Mutations in a nanobody designed against an SGNH hydrolase-type esterase

The target is an SGNH hydrolase-type esterase domain-containing protein from Flavobacteriaceae.

Target sequence: MRTPLFLAICFILMSCSSGKNTFSDSNNPKPSIESKPAFHYLALGDSYTVGESVPNDQSFPAQLKDSLQTSLNTSIALEIIAVTGWRTDNLQNALESGTKRASYDLVTLLIGVNNQFQNRPFDQYEKEFPELLERAIVLANGSPKNVLVVSIPDYAFTPFGQNRDVEKISNEIDVYNEFAATVAKDNGVPFVYITDITRKGLEDPSLVANDVLHPSKKAYNEFAKRIYPLVFPLFK

Starting nanobody, numbered sequentially along the chain: QVQLVESGGGLVQVGGSLRLSCVVSGSVDSILAIGWYRQAPGKRREMVADIVRDGYPDYAGSVKGRFTISRDNAKKTSYLQMNNVKPEDTGVYYCRLIYKGDYWGQGTQVTVSS

Folding the sequences together gives this model.
């Protein structure tokens, strides 16, 4: 809808013919603030967050951002602090170096598979994961509901993992996830389980990337689809 | 193109030692995992030892305390030091690399004789 004006006036001098003011002009022209996204999303993790072996725009945080932007007709700036192979201590050290912003509208935390994968003692995770969760809550402007903990994958269900002790891997992944879920619950933080998706990697090889270890872009789409309804309310 | 070449296999007496080497050739800028696997006659290929990134070495229970995996990142080489070998250590030993794909070497035979 529309409103005026101005000039109508007069430019009208030449434009005149049947003057019932159509024109024109006055709807709500608003200045564009194209350099300021409406929302900010911080994704914390490792290879399963940065999207090792898939294109950068096909990681689960990138796919989630795109889906939210499209559905809500809004803009989201995504910052990823994640590097392949990172354990809880690596992510802690990176966060001590800082983030681009003091606070974010959503923070996702997916970390710990490399603690298990690199044969680190579970006591390290027991200490460091709660510290990371506290840091994530601070980065979510003190709001636990704006943090989402994502379960760690089970790589036993990949060609890489099948030559290792598959029962040990899966059992330890469950122990890590049960602990993370308990810590998340105790802090009022939602937890989303995606480990079941990764456990389909042998019966559906299209869920595993060409490195025979990490999820494919299809698997990351399934992560994003599962996460989407849990975080959608934060962006309305 | 990434290739893995194992060497150092051969015949060794029970209680003796061997050192296996695996050289990675090709353009490799960051290795996710490198390890050693073996296949005994009539058995499936099993993990012997590996190192994932800068983590701690992991070993199969049957070789723990006797075998040591190491790597030299500058030479793109992994070593498996096999000490106090036993007849059950006989098999083909494969180097495995995870780097934007799953790569295996051709294998090197280790035979433990009494």
């Amino acid at each position: 809808m529309r409103t005026p004006l101005f000039l109508a006036i007069c430019f009208i001098l030449m434009s005149c013919s049947s003057g019932k003011n159509t024109f024109s002009d006055s709807n709500n022209p608003k200045p564009s603030i194209e350099s300021k996204p409406a929302f900010h999303y911080l994704a914390l993790g490792d290879s399963y967050t940065v999207g090792e072996s898939v294109p950068n725009d096909q990681s689960f945080p990138a796919q989630l951002k795109d889906s939210l932007q499209t559905s809500l007709n809004t803009s989201i700036a995504l910052e990823i602090i994640a590097v392949t192979g990172w354990r809880t201590d690596n992510l802690q050290n990176a966060l001590e170096s800082g983030t681009k912003r003091a606070s974010y509208d959503l923070v996702t935390l997916l970390i710990g598979v490399n603690n298990q994968f690199q044969n680190r003692p579970f006591d390290q995770y027991e200490k460091e994961f709660p510290e990371l969760l506290e840091r994530a809550i601070v980065l979510a402007n003190g709001s636990p509901k704006n943090v989402l903990v994502v379960s760690i994958p089970d790589y036993a269900f990949t060609p890489f993992g099948q030559n290792r002790d598959v029962e040990k891997i899966s059992n330890e992944i469950d122990v890590y996830n049960e602990f993370a879920a308990t810590v998340a619950k105790d802090n009022g933080v939602p937890f989303v389980y995606i480990t079941d998706i990764t456990r389909k990697g042998l019966e559906d090889p299209s869920l595993v990337a060409n490195d025979v270890l990490h999820p494919s872009k299809k698997a990351y789409n399934e992560f994003a689809k599962r996460i989407y309804p849990l975080v959608f309310p934060l962006f309305k | 193109q990434v290739q893995l070449v194992e060497s150092g296999g051969g015949l060794v007496q029970v209680g003796g030692s061997l050192r296996l080497s695996c050289v990675v050739s090709g353009s490799v800028d960051s290795i996710l995992a490198i390890g050693w696997y073996r296949q005994a006659p009539g058995k499936r290929r099993e993990m012997v030892a590996d190192i994932v990134r800068d983590g701690y070495p992991d070993y199969a229970g049957s070789v723990k305390g006797r075998f040591t995996i190491s790597r030299d990142n500058a030479k793109k080489t992994s070593y498996l030091q096999m000490n106090n070998v036993k007849p059950e250590d006989t098999g083909v030993y494969y180097c495995r690399l995870i780097y934007k794909g799953d790569y295996w070497g051709q294998g090197t035979q280790v035979t433990v004789s009494s």

All structures and effects on binding described here come from computation, not experiment.

When L32T and D58E are introduced into the starting design, predicted binding is weakened. Beforehand, Leu32 in CDR1 only grazes target Thr84, while Asp58 in CDR2 rests against target Asn119 and forms a salt bridge with target Arg164. Glutamate keeps the charge but adds a methylene, which may misplace the carboxylate. The candidate has no reliable modelled pose, however, and either mutation could be responsible. The starting design is retained.

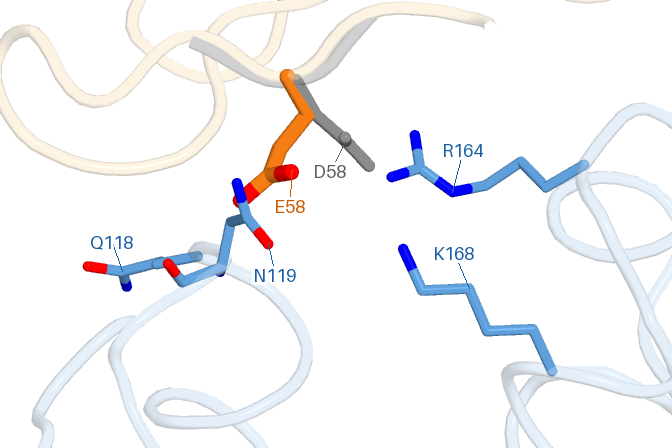
D58E on the earlier design's pose, with the old side chain in gray, the new one in orange, and target Gln118, Asn119, Arg164 and Lys168 in blue. Throughout, dashed lines are the polar contacts of just the one model drawn; the discussion ignores those that don't recur across predictions.

If A33S and Y56F are engineered into the starting design, the target is expected to find it a tighter partner. In CDR1, Ser33 brushes target Phe160, where alanine has no lasting contact. In CDR2, Tyr56 shares a backbone hydrogen bond with target Gln118 and lies against target Arg120, and Phe56 keeps neither contact. Elsewhere, binder Leu32 reaches target His214, binder Val52 leaves target Gln118, and binder Arg53 exchanges its hydrogen bond to target Thr84 and contact with Gly85 for a salt bridge with target Glu52. The gain may come from this rearrangement, though neither mutation can be credited alone. Both are carried forward.

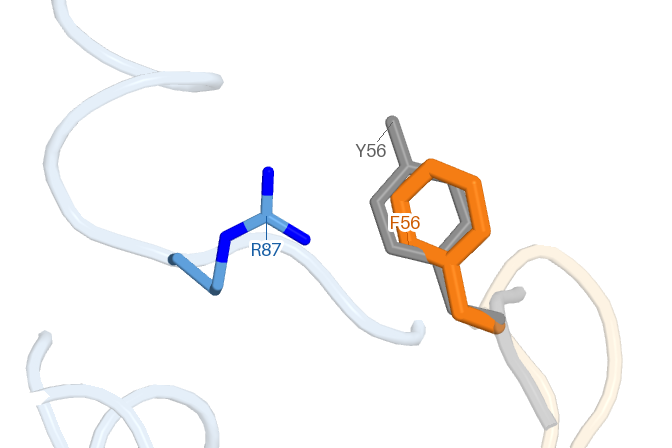
Y56F, shown with target Arg87.

With G101N in the best design so far, predicted affinity decreases sharply. Gly101 in CDR3 makes only glancing contact with target Asn210, and the candidate cannot be placed on the target with confidence. Glycine may supply a backbone shape or clearance that the loop needs, and it is kept.

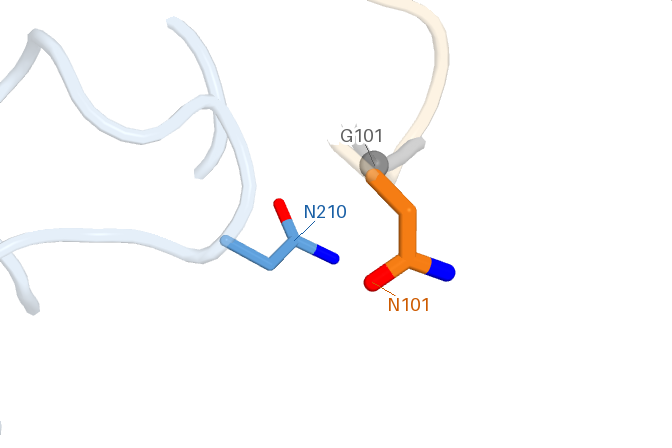
G101N on the earlier design's pose, with target Asn210.

For D50G with R96K, the predicted call is greatly reduced binding. Asp50 in CDR2 pairs with target Arg164, while Arg96 in CDR3 lies against target Phe160 and hydrogen bonds to target Asn163. Glycine removes the negative charge, and lysine lacks arginine's flat guanidinium group. Either loss could explain why no dependable pose emerges, and both mutations are dropped.

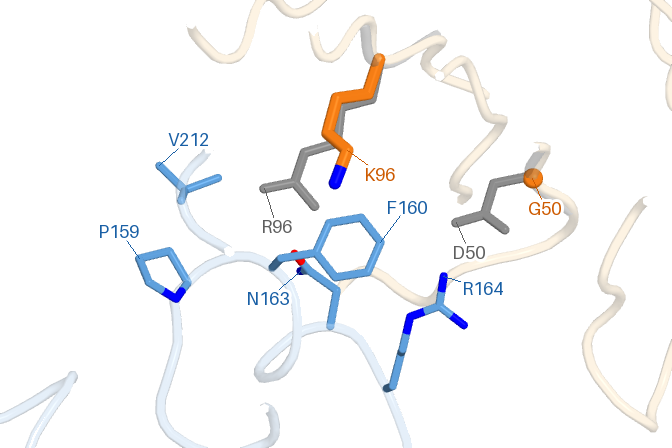
D50G and R96K on the earlier design's pose, with target Pro159, Phe160, Asn163, Arg164 and Val212.

The candidate carrying R53N and R96F receives the computed verdict of a severely impaired binder. Asparagine cannot reproduce the salt bridge from binder Arg53 to target Glu52. Phenylalanine at binder position 96 could in principle meet target Phe160, but its side chain cannot hydrogen bond to target Asn163. These explanations are inferences, since the new contacts are unresolved. Neither mutation is kept.

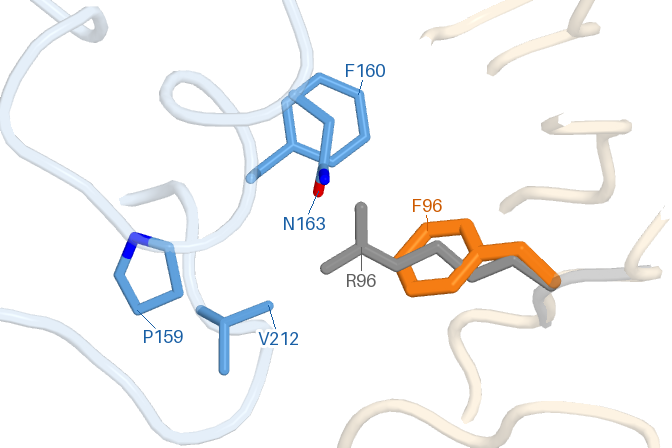
R96F on the earlier design's pose, with target Pro159, Phe160, Asn163 and Val212.

When V52R is introduced into the best design so far, modelled binding is greatly weakened. Val52 in CDR2 presents a compact nonpolar surface to target Phe117. A long, charged side chain probably fits poorly in that space, and the candidate finds no convincing pose. Valine stays.

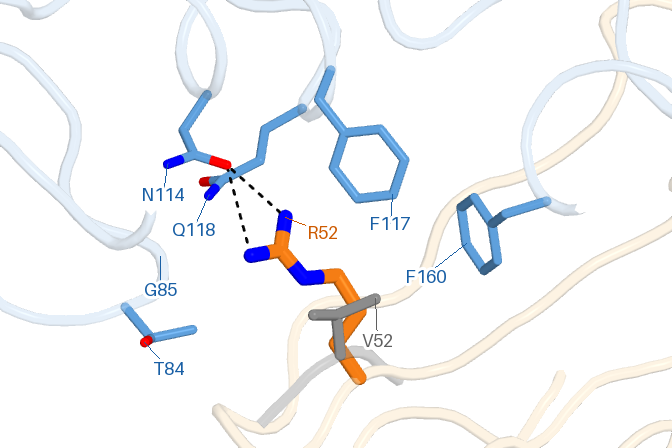
V52R, shown with target Thr84, Gly85, Asn114, Phe117, Gln118 and Phe160.

If S33T and R53L are built into the binder, the target is expected to find it a far looser partner. Threonine adds a methyl group where binder Ser33 skims target Phe160. Leucine might preserve the contact of binder Arg53 with target Thr84, but not its charge pairing with target Glu52. The pose is uncertain, the two effects cannot be separated, and the pair is discarded.

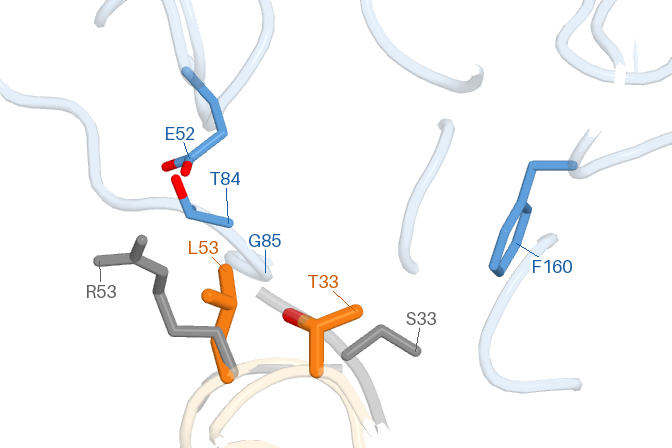
S33T and R53L on the earlier design's pose, with target Glu52, Thr84, Gly85 and Phe160.

With R96I alone, predicted affinity falls steeply. No reliable pose remains, and this time the loss can be assigned to binder position 96. Together with the lysine and phenylalanine candidates, this suggests that neither charge nor hydrophobic bulk is enough. Arginine, which both covers target Phe160 and hydrogen bonds to target Asn163, is retained.

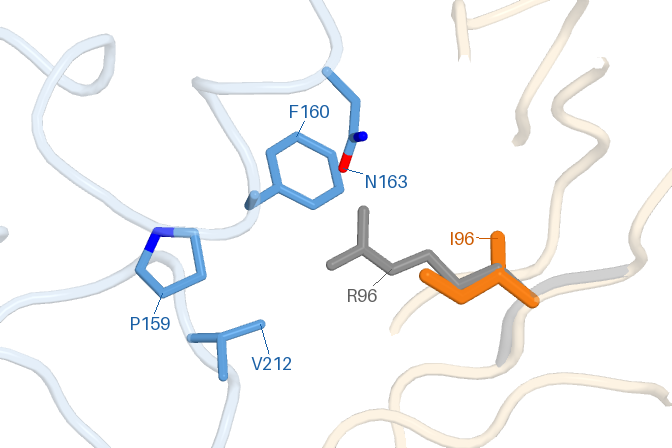
R96I on the earlier design's pose, with target Pro159, Phe160, Asn163 and Val212.

For D54S, the prediction is strongly reduced binding. Asp54 in CDR2 has no persistent target contact in the best design so far, and the candidate has no trustworthy pose, so the contacts do not explain the result. The aspartate does pair with target Arg87 in the starting design, which hints that its charge may still matter. It stays in place.

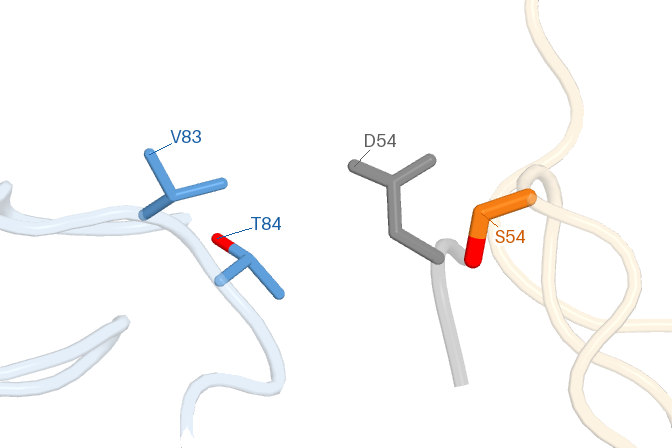
D54S on the earlier design's pose, with target Val83 and Thr84.

The computed verdict on the G101D candidate is a much poorer binder. Binder Gly101 sits at the edge of target Asn210, and its replacement again leaves the pose unresolved. Repulsion from target Asp211 is conceivable, but neutral asparagine also fares badly, so the loss of glycine's small size or flexibility is the likelier shared cause. The mutation is dropped.

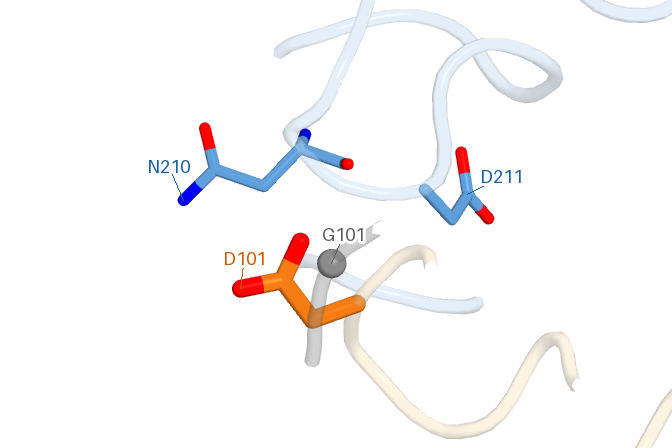
G101D, shown with target Asn210 and Asp211.

When S30N and I98L are introduced into the best design so far, predicted binding is greatly improved. Position 30 in CDR1 has no lasting target contact with either side chain. In CDR3, Ile98 lies against target Phe160 and Asp211, whereas Leu98 settles among target Phe117, Phe160 and Leu213, a wholly nonpolar group.

The pose also shifts. Binder Tyr37 gains a hydrogen bond to target Arg164, binder Asp50 presses against that same arginine, and binder Val52 regains target Gln118. Binder Leu32 leaves target His214, and binder Arg53 loses its salt bridge to target Glu52 and its packing against Thr84. A better hydrophobic fit for leucine plausibly drives the gain, but no candidate separates it from S30N. Both mutations are carried forward.

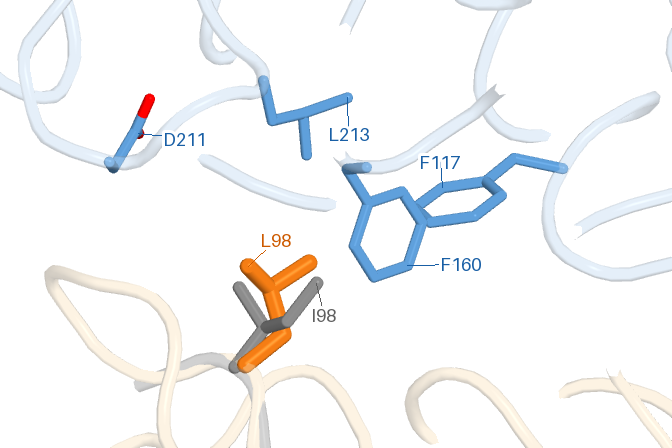
I98L, shown with target Phe117, Phe160, Asp211 and Leu213.

If R53V is engineered into this binder, the target is expected to find it a looser partner. In the shifted pose, binder Arg53 hydrogen bonds to the backbone of target Thr84 and lies along target Gly85 and Gln118. Val53 offers only a backbone hydrogen bond to target Gln118. Binder Asp54 also loses a salt bridge with target Arg87, and binder Phe56 and Asp58 part from target Pro121 and Asn119, respectively. Arginine's reach appears to help seat the whole of CDR2, and it is kept.

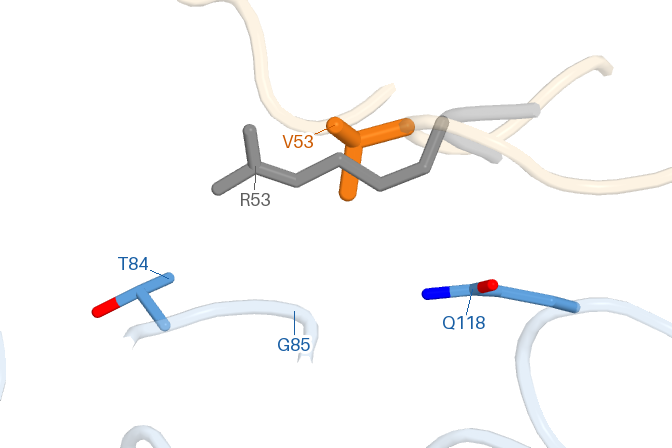
R53V, shown with target Thr84, Gly85 and Gln118.

With G55Q and G101H, affinity is predicted to drop sharply. Gly55 in CDR2 lightly touches target Gln118 and Arg120, and binder Gly101 now skims target Asp211. Larger side chains may crowd these surfaces or distort the loops, though there is no dependable pose to show it. Both glycines remain.

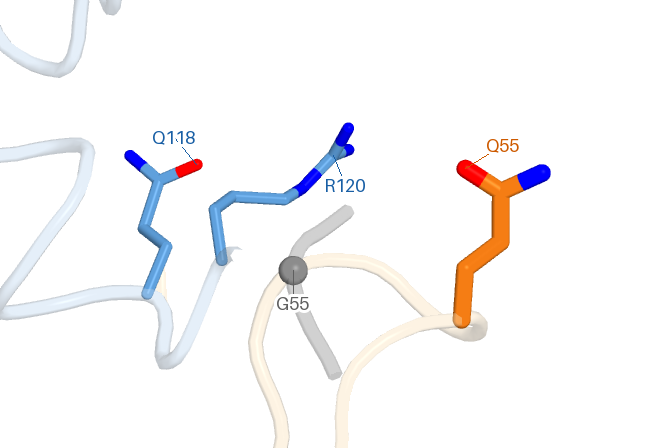
G55Q on the earlier design's pose, with target Gln118 and Arg120.

For L32Y with D102M, the predicted call is much weaker binding. Binder Leu32 just reaches target Thr84 and Gly85, and Asp102 in CDR3 rests on target Val212. Tyrosine may be too bulky, or methionine may remove a charge that supports the loop. The candidate cannot be placed reliably, so the cause stays open, and neither mutation is adopted.

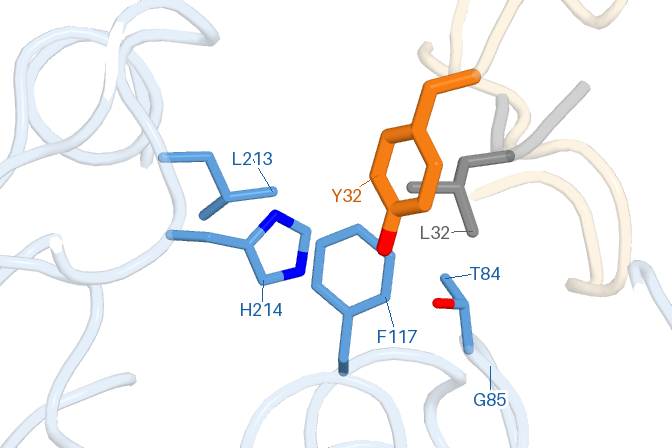
L32Y, shown with target Thr84, Gly85, Phe117, Leu213 and His214.

The candidate with G55I and G101D is computed to be a severely impaired binder. It replaces the glycines beside target Gln118, Arg120 and Asp211 and yields no credible pose. G101D is already very damaging alone in an earlier design, so this says little about binder position 55. The pair is set aside.

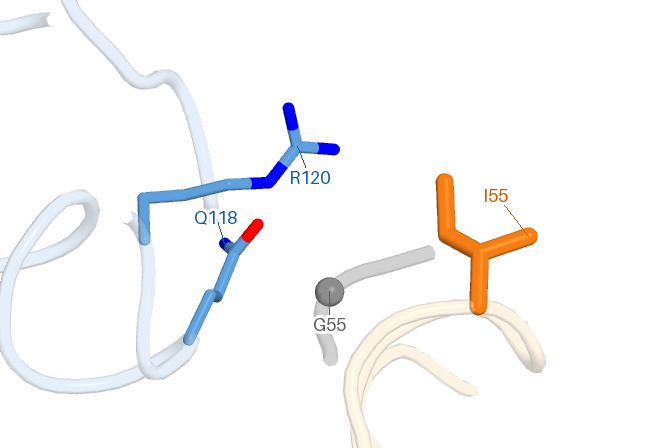
G55I on the earlier design's pose, with target Gln118 and Arg120.

When P57L is introduced into the best design so far, predicted binding is improved. Pro57 in CDR2 makes a backbone hydrogen bond to target Asn119, while Leu57 has no persistent target contact. The pose shifts, bringing binder Leu32 against target Glu52, Asp211 and His214. Binder Asp50 loses its packing against target Arg164 but keeps the salt bridge, binder Val52 leaves target Gln118, and binder Arg53 releases the backbone of target Thr84. The benefit is probably indirect, perhaps because removing proline frees the backbone to settle differently. The mutation is kept.

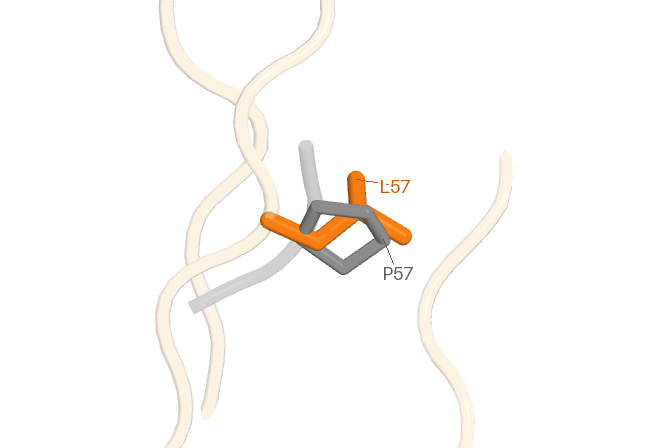
P57L, with no target residue close enough to be drawn.

The best design overall combines S30N, A33S, Y56F, P57L and I98L. It is predicted to bind far better than the starting design, and its interface is modelled with confidence.

Final sequence: QVQLVESGGGLVQVGGSLRLSCVVSGSVDNILSIGWYRQAPGKRREMVADIVRDGFLDYAGSVKGRFTISRDNAKKTSYLQMNNVKPEDTGVYYCRLLYKGDYWGQGTQVTVSS

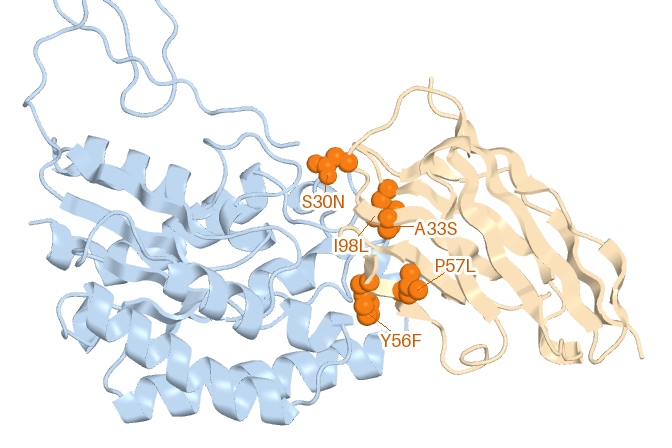
The whole final complex, with the target in pale blue, the binder in pale orange and the side chains that differ from the start as orange spheres.

The predictions favor a binder that surrounds target Asn163 and Arg164 with polar partners. Acidic binder residues Asp50 and Asp58 pair with the arginine, Tyr37 hydrogen bonds to it, and Arg96 hydrogen bonds to the asparagine. Framework residues Arg44, Arg45 and Met47 add hydrogen bonds to target Gln162 or Asn163, although no candidate tests the framework. The target's nonpolar surface appears to suit moderate hydrophobic side chains, with binder Val52 and Phe56 against target Phe117, and binder Leu98 against target Phe160 and Val212. Binder Arg53 supplies a long, positive partner for target Glu52, binder Leu32 covers target His214, and binder Asp102 rests on target Val212.

The predictions disfavor replacing binder Arg96, Arg53 or Asp54, placing a large charged residue at position 52, or adding a side chain at Gly101. The case for keeping binder Gly55 is weaker because it rests only on paired mutations. Positions with little direct contact still deserve attention, since a change such as P57L can improve predicted binding, apparently by altering how the rest of the nanobody sits.